Engineer: The site on the N-terminal domain of Geobacter metallireducens Lon protease mixes greasy side chains with charged and polar ones. How does a minibinder cover the first kind while accommodating the second?

The target sequence is LPLLPVRDVVVYPYMILPLFVGREISINAVDQALSRDRLIFLATQKEMGDEEPTPEGMYTVGTVAMIMRMLKLPDGRVKVLVQGLAKGLITEFVESKPAYTVRIERIVEPSVPEESLETEALMRAVKEQLTQIVSLGKAVSPEVLVIVENMQEPGSLADLIASNIGLKVDDAQALLEIIDPVQRLQKVNEHLNKEH

The 87-residue starting binder is DPKELVDFFENFKEEAFKDIKSDPKNQPEKFKDYYFALIHMWFYVKTTEENDPEIREAIKRAVKKIFSVDPKYLKKFGKIYEKILNN

Predicted structure:
Amino acid sequence: LPLLPVRDVVVYPYMILPLFVGREISINAVDQALSRDRLIFLATQKEMGDEEPTPEGMYTVGTVAMIMRMLKLPDGRVKVLVQGLAKGLITEFVESKPAYTVRIERIVEPSVPEESLETEALMRAVKEQLTQIVSLGKAVSPEVLVIVENMQEPGSLADLIASNIGLKVDDAQALLEIIDPVQRLQKVNEHLNKEH
Amino acid sequence: DPKELVDFFENFKEEAFKDIKSDPKNQPEKFKDYYFALIHMWFYVKTTEENDPEIREAIKRAVKKIFSVDPKYLKKFGKIYEKILNN
Repeated sequence: LPLLPVRDVVVYPYMILPLFVGREISINAVDQALSRDRLIFLATQKEMGDEEPTPEGMYTVGTVAMIMRMLKLPDGRVKVLVQGLAKGLITEFVESKPAYTVRIERIVEPSVPEESLETEALMRAVKEQLTQIVSLGKAVSPEVLVIVENMQEPGSLADLIASNIGLKVDDAQALLEIIDPVQRLQKVNEHLNKEH
Repeated sequence: DPKELVDFFENFKEEAFKDIKSDPKNQPEKFKDYYFALIHMWFYVKTTEENDPEIREAIKRAVKKIFSVDPKYLKKFGKIYEKILNN
């Protein structure tokens, strides 16, 4: 997959956001993705100010994303709209020019027992906390509650909330790297309690 | 300009419908993945500057298309289906 290094955001599955891309190596990665299947790998840089990230300067857990739209800006940068699809682990950096190319292994989450009372209680508590944060007019959109009502999987709920509560990059990356969906939801709940 | 996202959604719905329909064994899982992708696309459009009537209608057409795969999905996911179509 083409690799797009990102500086100050962590992209989760199903998260949608615009990315502004100015580096030639990154524009080439976008062009490669668009010429094939629109798929690109998003990996966050360890240092936000790194203008020429090396493989060692990037986190190896990231997200396979789909490019929804690309616009060339007058200043030569490219604005791409992406949607995350699935978590992946970089197993190999294949090429570095004209764009980074990586080999990815999909991260498979452990199954969650369907009738875990503890998991159900955690999900209910998290949903209630999110509702309170929205009602207080904090920086979380009320439309998120529409999606939350139908979520029955703890990992998906964790990722949705993480996408919407403005975590610091370090915290967001650490959360992305928690493979167990219940542990990830527990960690998100800790972050929500700090917003309270 | 809404045309590029409208064209994206029109292509997305046709590809999603074909992919779900062509694989009966994995149909429930594939449906759930496309359904969830569309819900997030709807949420993004509703909450950003992309909130344009033509784009909203394109998403509604995509949701209708993938739910037409089998009536059973309305029984399981009908509440949010109605919320999307009515907004």

Analyst: We can compare swaps in the binder, judging each step against the current lead. Every structure, gain, loss and unchanged result here is a computational estimate, not a measurement.

Engineer: What does lysine 83 to histidine do, in helix 4?

Analyst: It ranks about the same, so the start remains the current lead. Either side chain rests against target Val146.

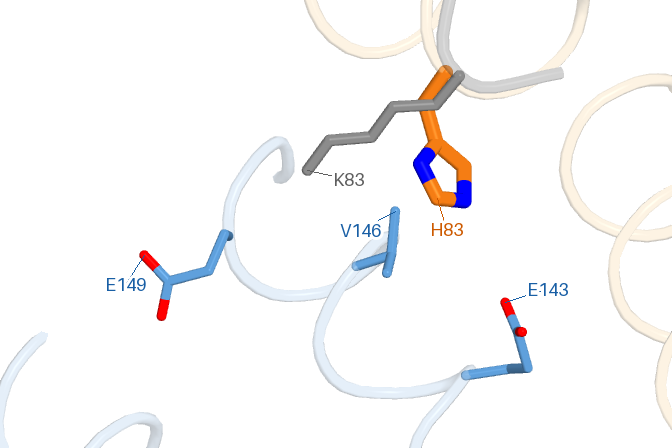
Lysine 83 to histidine, with the old side chain gray, the new one orange, and target Glu143, Val146 and Glu149 blue. Only one of the repeated predictions is pictured each time, with dashes for its possible hydrogen bonds; the text counts only contacts that most of the models share.

Engineer: And phenylalanine 8 to tryptophan, in helix 1?

Analyst: That is predicted to impair binding and is dropped. Phenylalanine lies against target Met66 and Met68. Tryptophan keeps Met68 and hydrogen-bonds to its backbone, but both it and binder Phe12 lose Met66. The new bond apparently cannot repay the lost nonpolar contact.

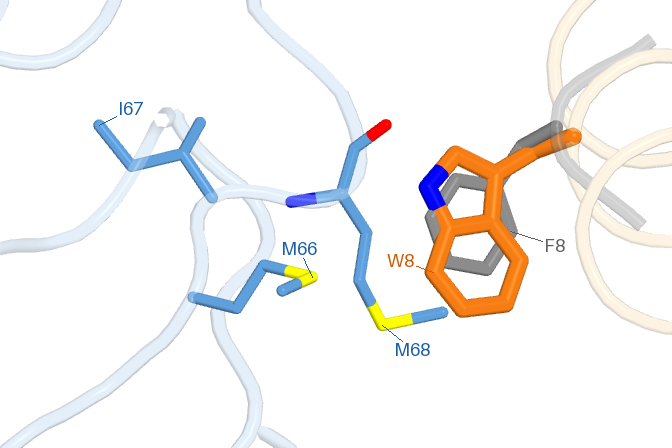
Phenylalanine 8 to tryptophan, beside target Met66, Ile67 and Met68.

Engineer: Suppose leucine 5 to isoleucine in helix 1 comes with phenylalanine 36 to lysine and alanine 37 to glutamate in helix 2.

Analyst: The design ranks far lower and is set aside. The original residues meet target Arg69, Leu81, Tyr14 and Ser156, but the variant cannot be placed reliably, so its contacts offer no explanation.

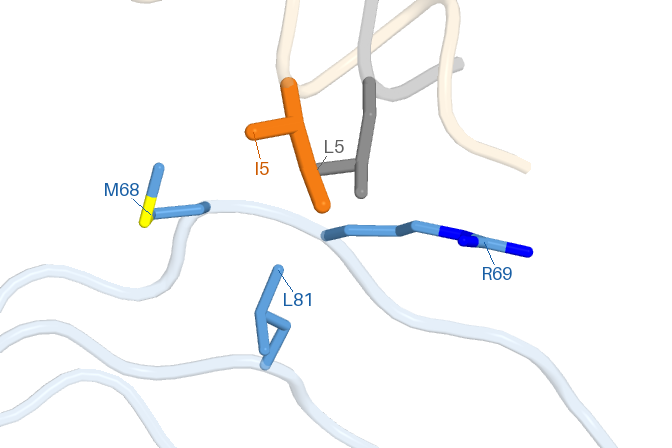
Leucine 5 to isoleucine, near target Met68, Arg69 and Leu81.

Engineer: What about alanine 37 to arginine alone?

Analyst: This is predicted to improve binding and becomes the current lead. Alanine touches target Tyr14 and makes a backbone hydrogen bond to Gln83. Arginine keeps both, lies along target Gln83 and Leu85, and adds a hydrogen bond to Gln83. Its long carbon stem and polar tip seem to suit this mixed patch.

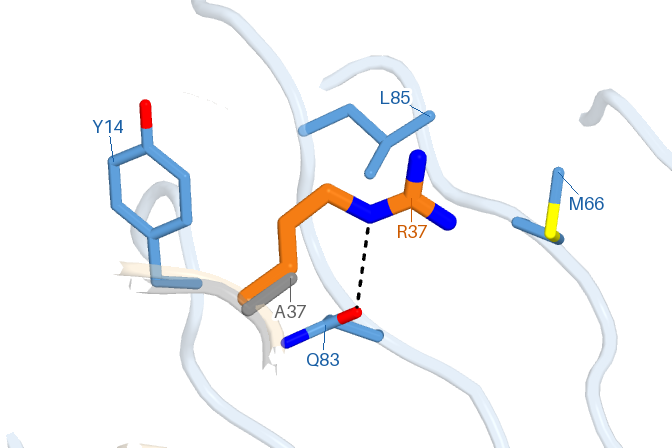
Alanine 37 to arginine, among target Tyr14, Met66, Gln83 and Leu85.

Engineer: Take phenylalanine 36 to tyrosine and methionine 41 to alanine in helix 2, plus phenylalanine 77 to tyrosine in helix 4.

Analyst: The combination is computed to be favorable, and all three swaps join the current lead. Binder Tyr36 keeps target Tyr14 and also reaches Glu153 and Ser156, polar neighbors that may suit its hydroxyl. Ala41 only grazes target Ile16, whereas methionine contacts Ile16, Met68 and Gln83. Binder Phe9 now meets target Met68, while Arg37 loses its added hydrogen bond. Either ring at 77 just brushes target Asn150. No single swap can take the credit.

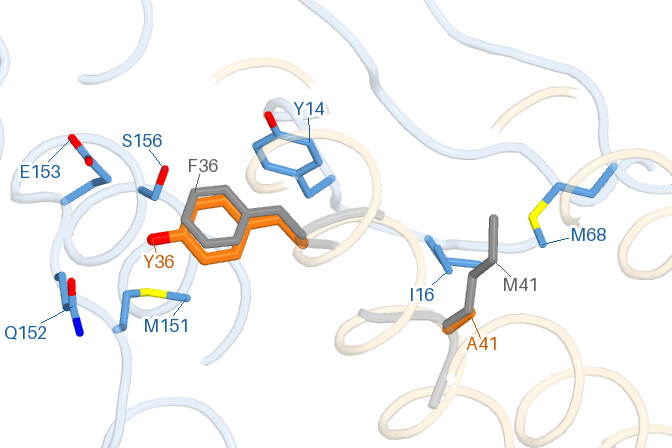
Phenylalanine 36 to tyrosine and methionine 41 to alanine, with target Tyr14, Ile16, Met68, Glu153 and Ser156.

Engineer: How do alanine 41 to leucine, phenylalanine 43 to histidine and lysine 76 to threonine fare?

Analyst: They rank lower and are not kept. Leucine restores contact with target Ile16, Met68 and Gln83, but binder Phe9 loses Met68. Histidine, in helix 2, meets target Glu143, Val144 and Ile147 as phenylalanine does, and threonine in helix 4 gives up only marginal contacts. The cause is unclear, but filling space evidently guarantees no gain.

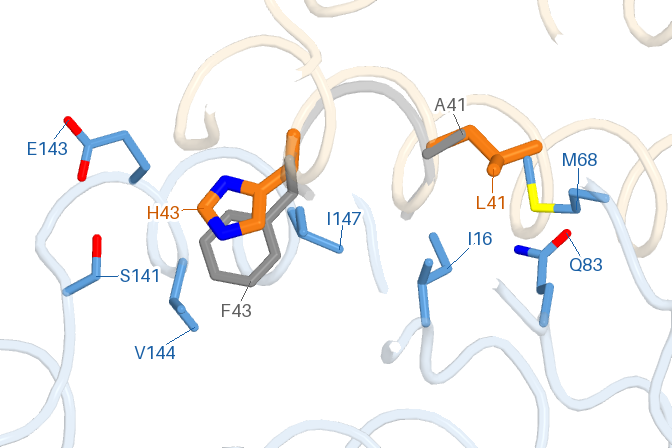
Phenylalanine 43 to histidine and alanine 41 to leucine, with target Ile16, Met68, Gln83, Glu143, Val144 and Ile147.

Engineer: And phenylalanine 43 to isoleucine by itself?

Analyst: Predicted binding is essentially unchanged, so phenylalanine stays. Isoleucine keeps target Ile147 and trades Glu143 and Val144 for Leu160. New hydrogen bonds from binder Tyr36 and His40 may help compensate.

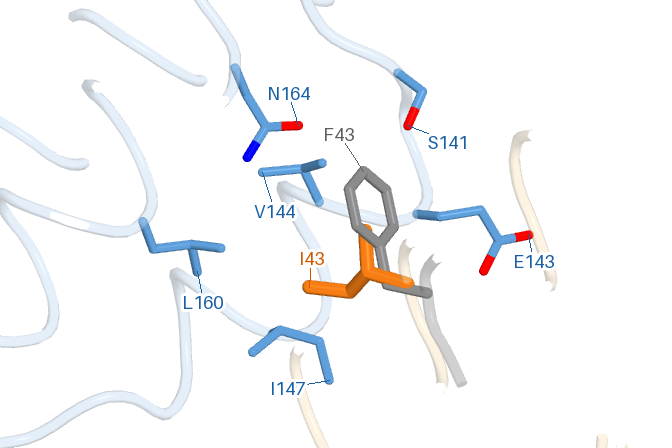
Phenylalanine 43 to isoleucine, near target Glu143, Val144, Ile147 and Leu160.

Engineer: What happens with lysine 32 to methionine, in helix 2?

Analyst: It is computed to be neutral and is not adopted. Lysine forms a salt bridge with target Glu153, while methionine finds no lasting partner. The bridge may be worth little because water competes for both charges.

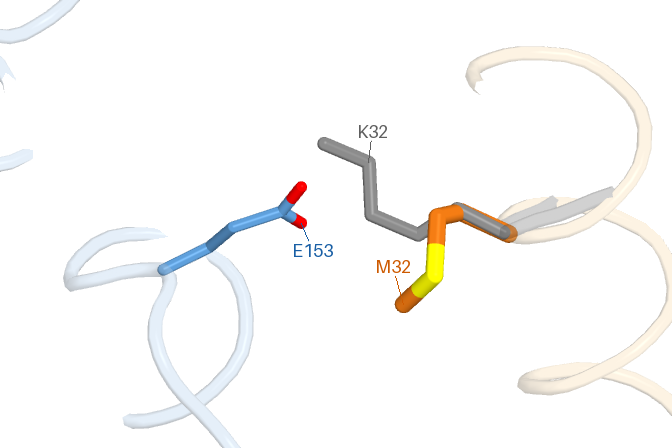
Lysine 32 to methionine, beside target Glu153.

Engineer: Consider leucine 5 to glutamine, with aspartate 33 to tyrosine and tryptophan 42 to isoleucine in helix 2.

Analyst: This is expected to be a much weaker binder and is discarded. Leucine nestles among target Met68, Arg69 and Leu81, whereas glutamine only skims Arg69. Binder Phe8, Phe9 and Glu50 lose contacts too. Tyrosine touches target Tyr14 and Leu85 but lacks aspartate's hydrogen bond to Tyr14, and neither residue at 42 engages the target steadily. A loosened helix 1 is a plausible cause, though the step does not isolate it.

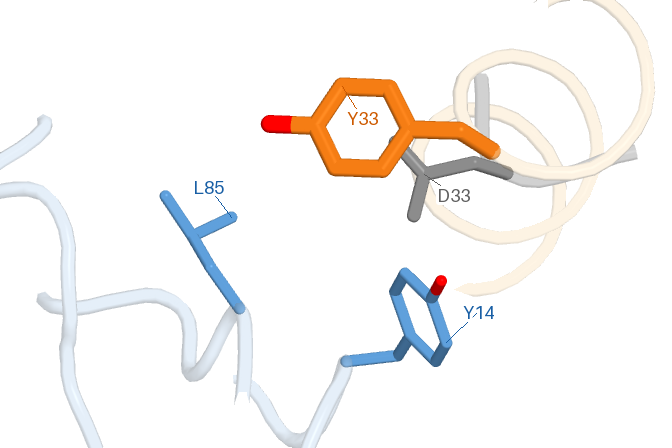
Aspartate 33 to tyrosine, beside target Tyr14 and Leu85.

Engineer: Isoleucine 39 to asparagine, also in helix 2?

Analyst: The ranking hardly moves, and the current lead stands. Isoleucine lies at the fringe of target Ile147 and Met151, and asparagine at the fringe of Ile147, so there seems little to lose.

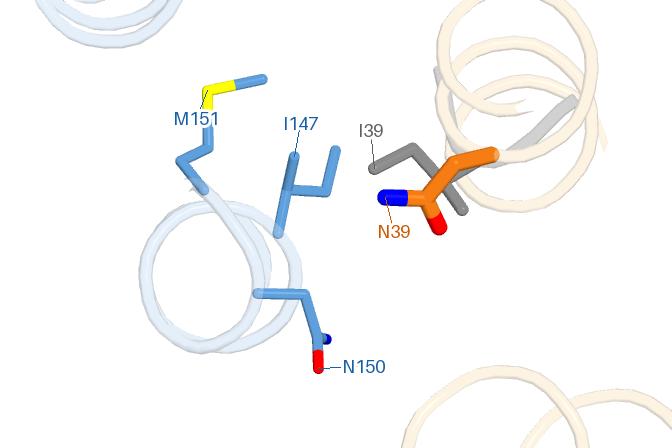
Isoleucine 39 to asparagine, near target Ile147, Asn150 and Met151.

Engineer: What of lysine 25 to glutamate, in a loop?

Analyst: It ranks level and is not carried forward. The charge reverses, but neither side chain has a stable contact with the target.

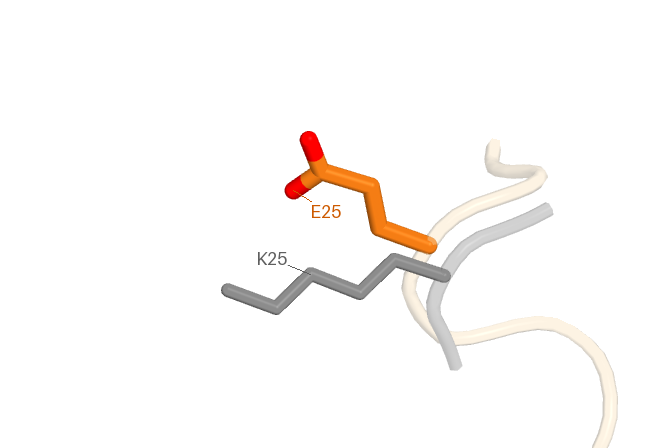
Lysine 25 to glutamate, with no target residue close enough to draw.

Engineer: How about glutamate 4 to alanine, leucine 5 to isoleucine and glutamate 50 to isoleucine?

Analyst: Together they are computed to be neutral, leaving the current lead in place. In helix 1, both new residues still touch target Arg69, but Ala4 loses a hydrogen bond to the Met70 backbone and Ile5 loses Met68 and Leu81. Loop position 50 gives up its salt bridge to target Arg69. The contacts do not explain why this costs so little.

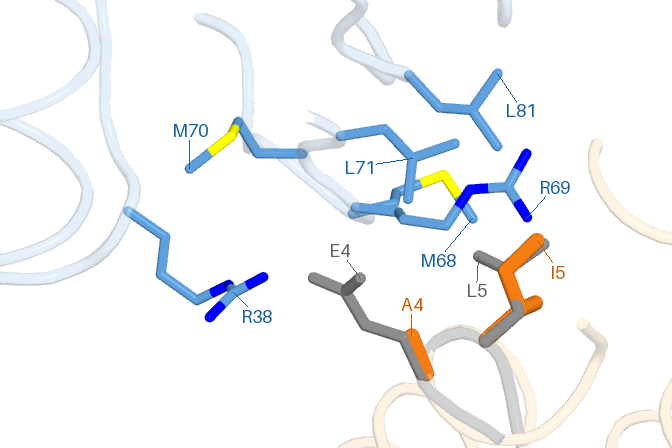
Glutamate 4 to alanine and leucine 5 to isoleucine, with target Met68, Arg69, Met70 and Leu81.

Engineer: And leucine 5 to aspartate alone?

Analyst: That swap is predicted to impair binding, so leucine stays. Aspartate gains a salt bridge to target Arg69 and loses Met68 and Leu81. Isoleucine loses those too in the neutral combination, so the likelier problem is placing a charge beside a greasy patch.

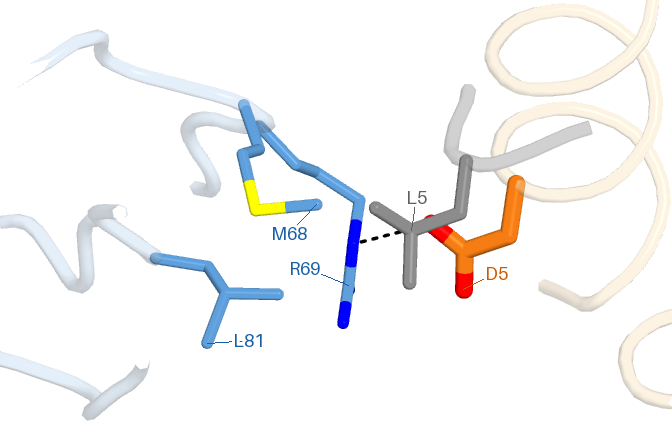
Leucine 5 to aspartate, near target Met68, Arg69 and Leu81.

Engineer: What comes of glutamate 4 to lysine, lysine 32 to arginine and aspartate 33 to glutamate?

Analyst: The design is expected to bind about equally well and is not retained. Lys4 still touches target Arg69, without the bond to Met70. Arg32 preserves the bridge to target Glu153, and Glu33 exchanges target Tyr14 for a salt bridge with Arg106.

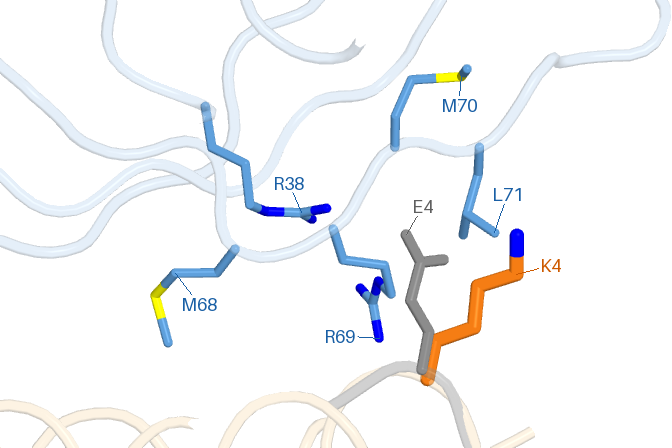
Glutamate 4 to lysine, near target Arg38, Arg69 and Met70.

Engineer: Histidine 40 to asparagine, in helix 2?

Analyst: No real change is predicted, and histidine remains. Both sit against target Tyr14, suggesting that this contact does not need a ring.

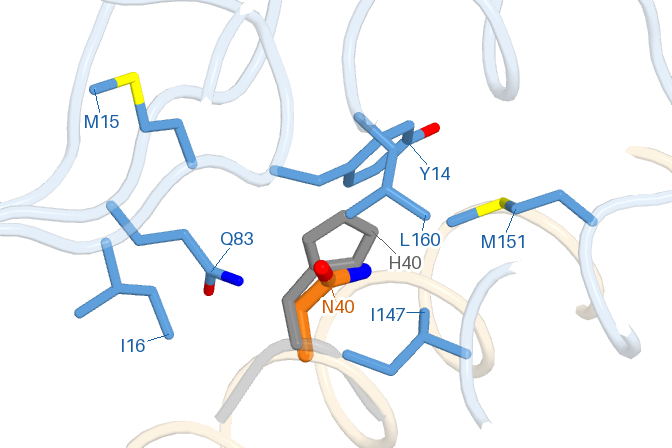
Histidine 40 to asparagine, with target Tyr14, Met15, Ile16 and Leu160.

Engineer: And phenylalanine 8 to asparagine, glutamate 50 to glutamine and tyrosine 77 to glutamine?

Analyst: The set is computed to be unfavorable and is dropped. Asn8 replaces nonpolar contact with target Met66 and Met68 by a hydrogen bond to the Met68 backbone. Gln50 loses the bridge to target Arg69, and Gln77 a faint contact with Asn150. Since losing that bridge is tolerated in another step, position 8 is the likeliest cause.

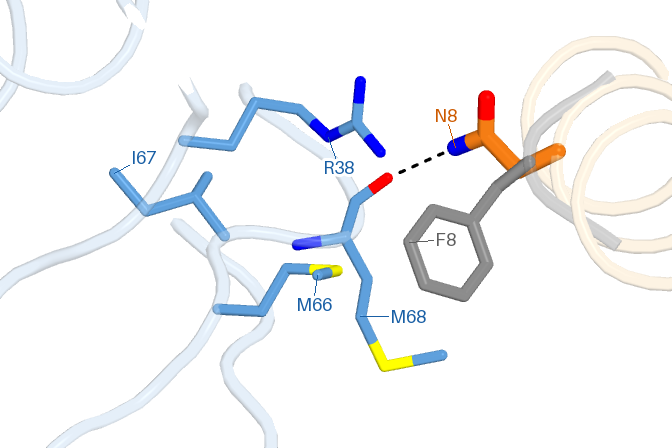
Phenylalanine 8 to asparagine, beside target Met66, Ile67 and Met68.

Engineer: Which design ranks highest overall?

Analyst: The one carrying alanine 37 to arginine, phenylalanine 36 to tyrosine, methionine 41 to alanine and phenylalanine 77 to tyrosine. It ranks far higher than the start, and its interface is predicted with confidence.

Its sequence is DPKELVDFFENFKEEAFKDIKSDPKNQPEKFKDYYYRLIHAWFYVKTTEENDPEIREAIKRAVKKIFSVDPKYLKKYGKIYEKILNN

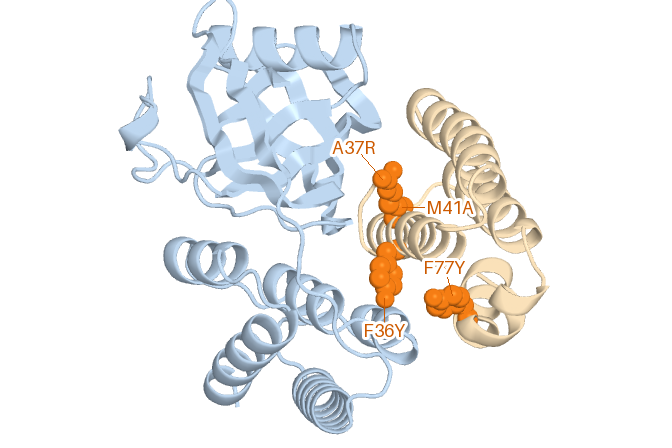
The final complex, with the target pale blue, the binder pale orange and side chains that differ from the start as orange spheres.

Engineer: So what does this target want from a binder?

Analyst: In helix 1, the predictions favor nonpolar side chains, with Leu5, Phe8 and Phe9 covering target Met66, Met68 and Leu81. In helix 2, they favor Arg37 across target Tyr14, Gln83 and Leu85, the only gain traced to a single swap. Aromatic Tyr36 and small Ala41 are supported as part of a group. Position 43 accepts phenylalanine or isoleucine against target Ile147, while binder Tyr44, never varied, covers target Ile16, Pro18 and Leu81.

Binder positions 4, 25, 32, 39, 40 and 83 appear tolerant. The predictions argue against aspartate at 5 and tryptophan at 8. Less directly, they caution against glutamine at 5, asparagine at 8, and lysine at 36 paired with glutamate at 37. Near the target's Met66 and Met68, they favor keeping nonpolar contact over trading it for a hydrogen bond or salt bridge.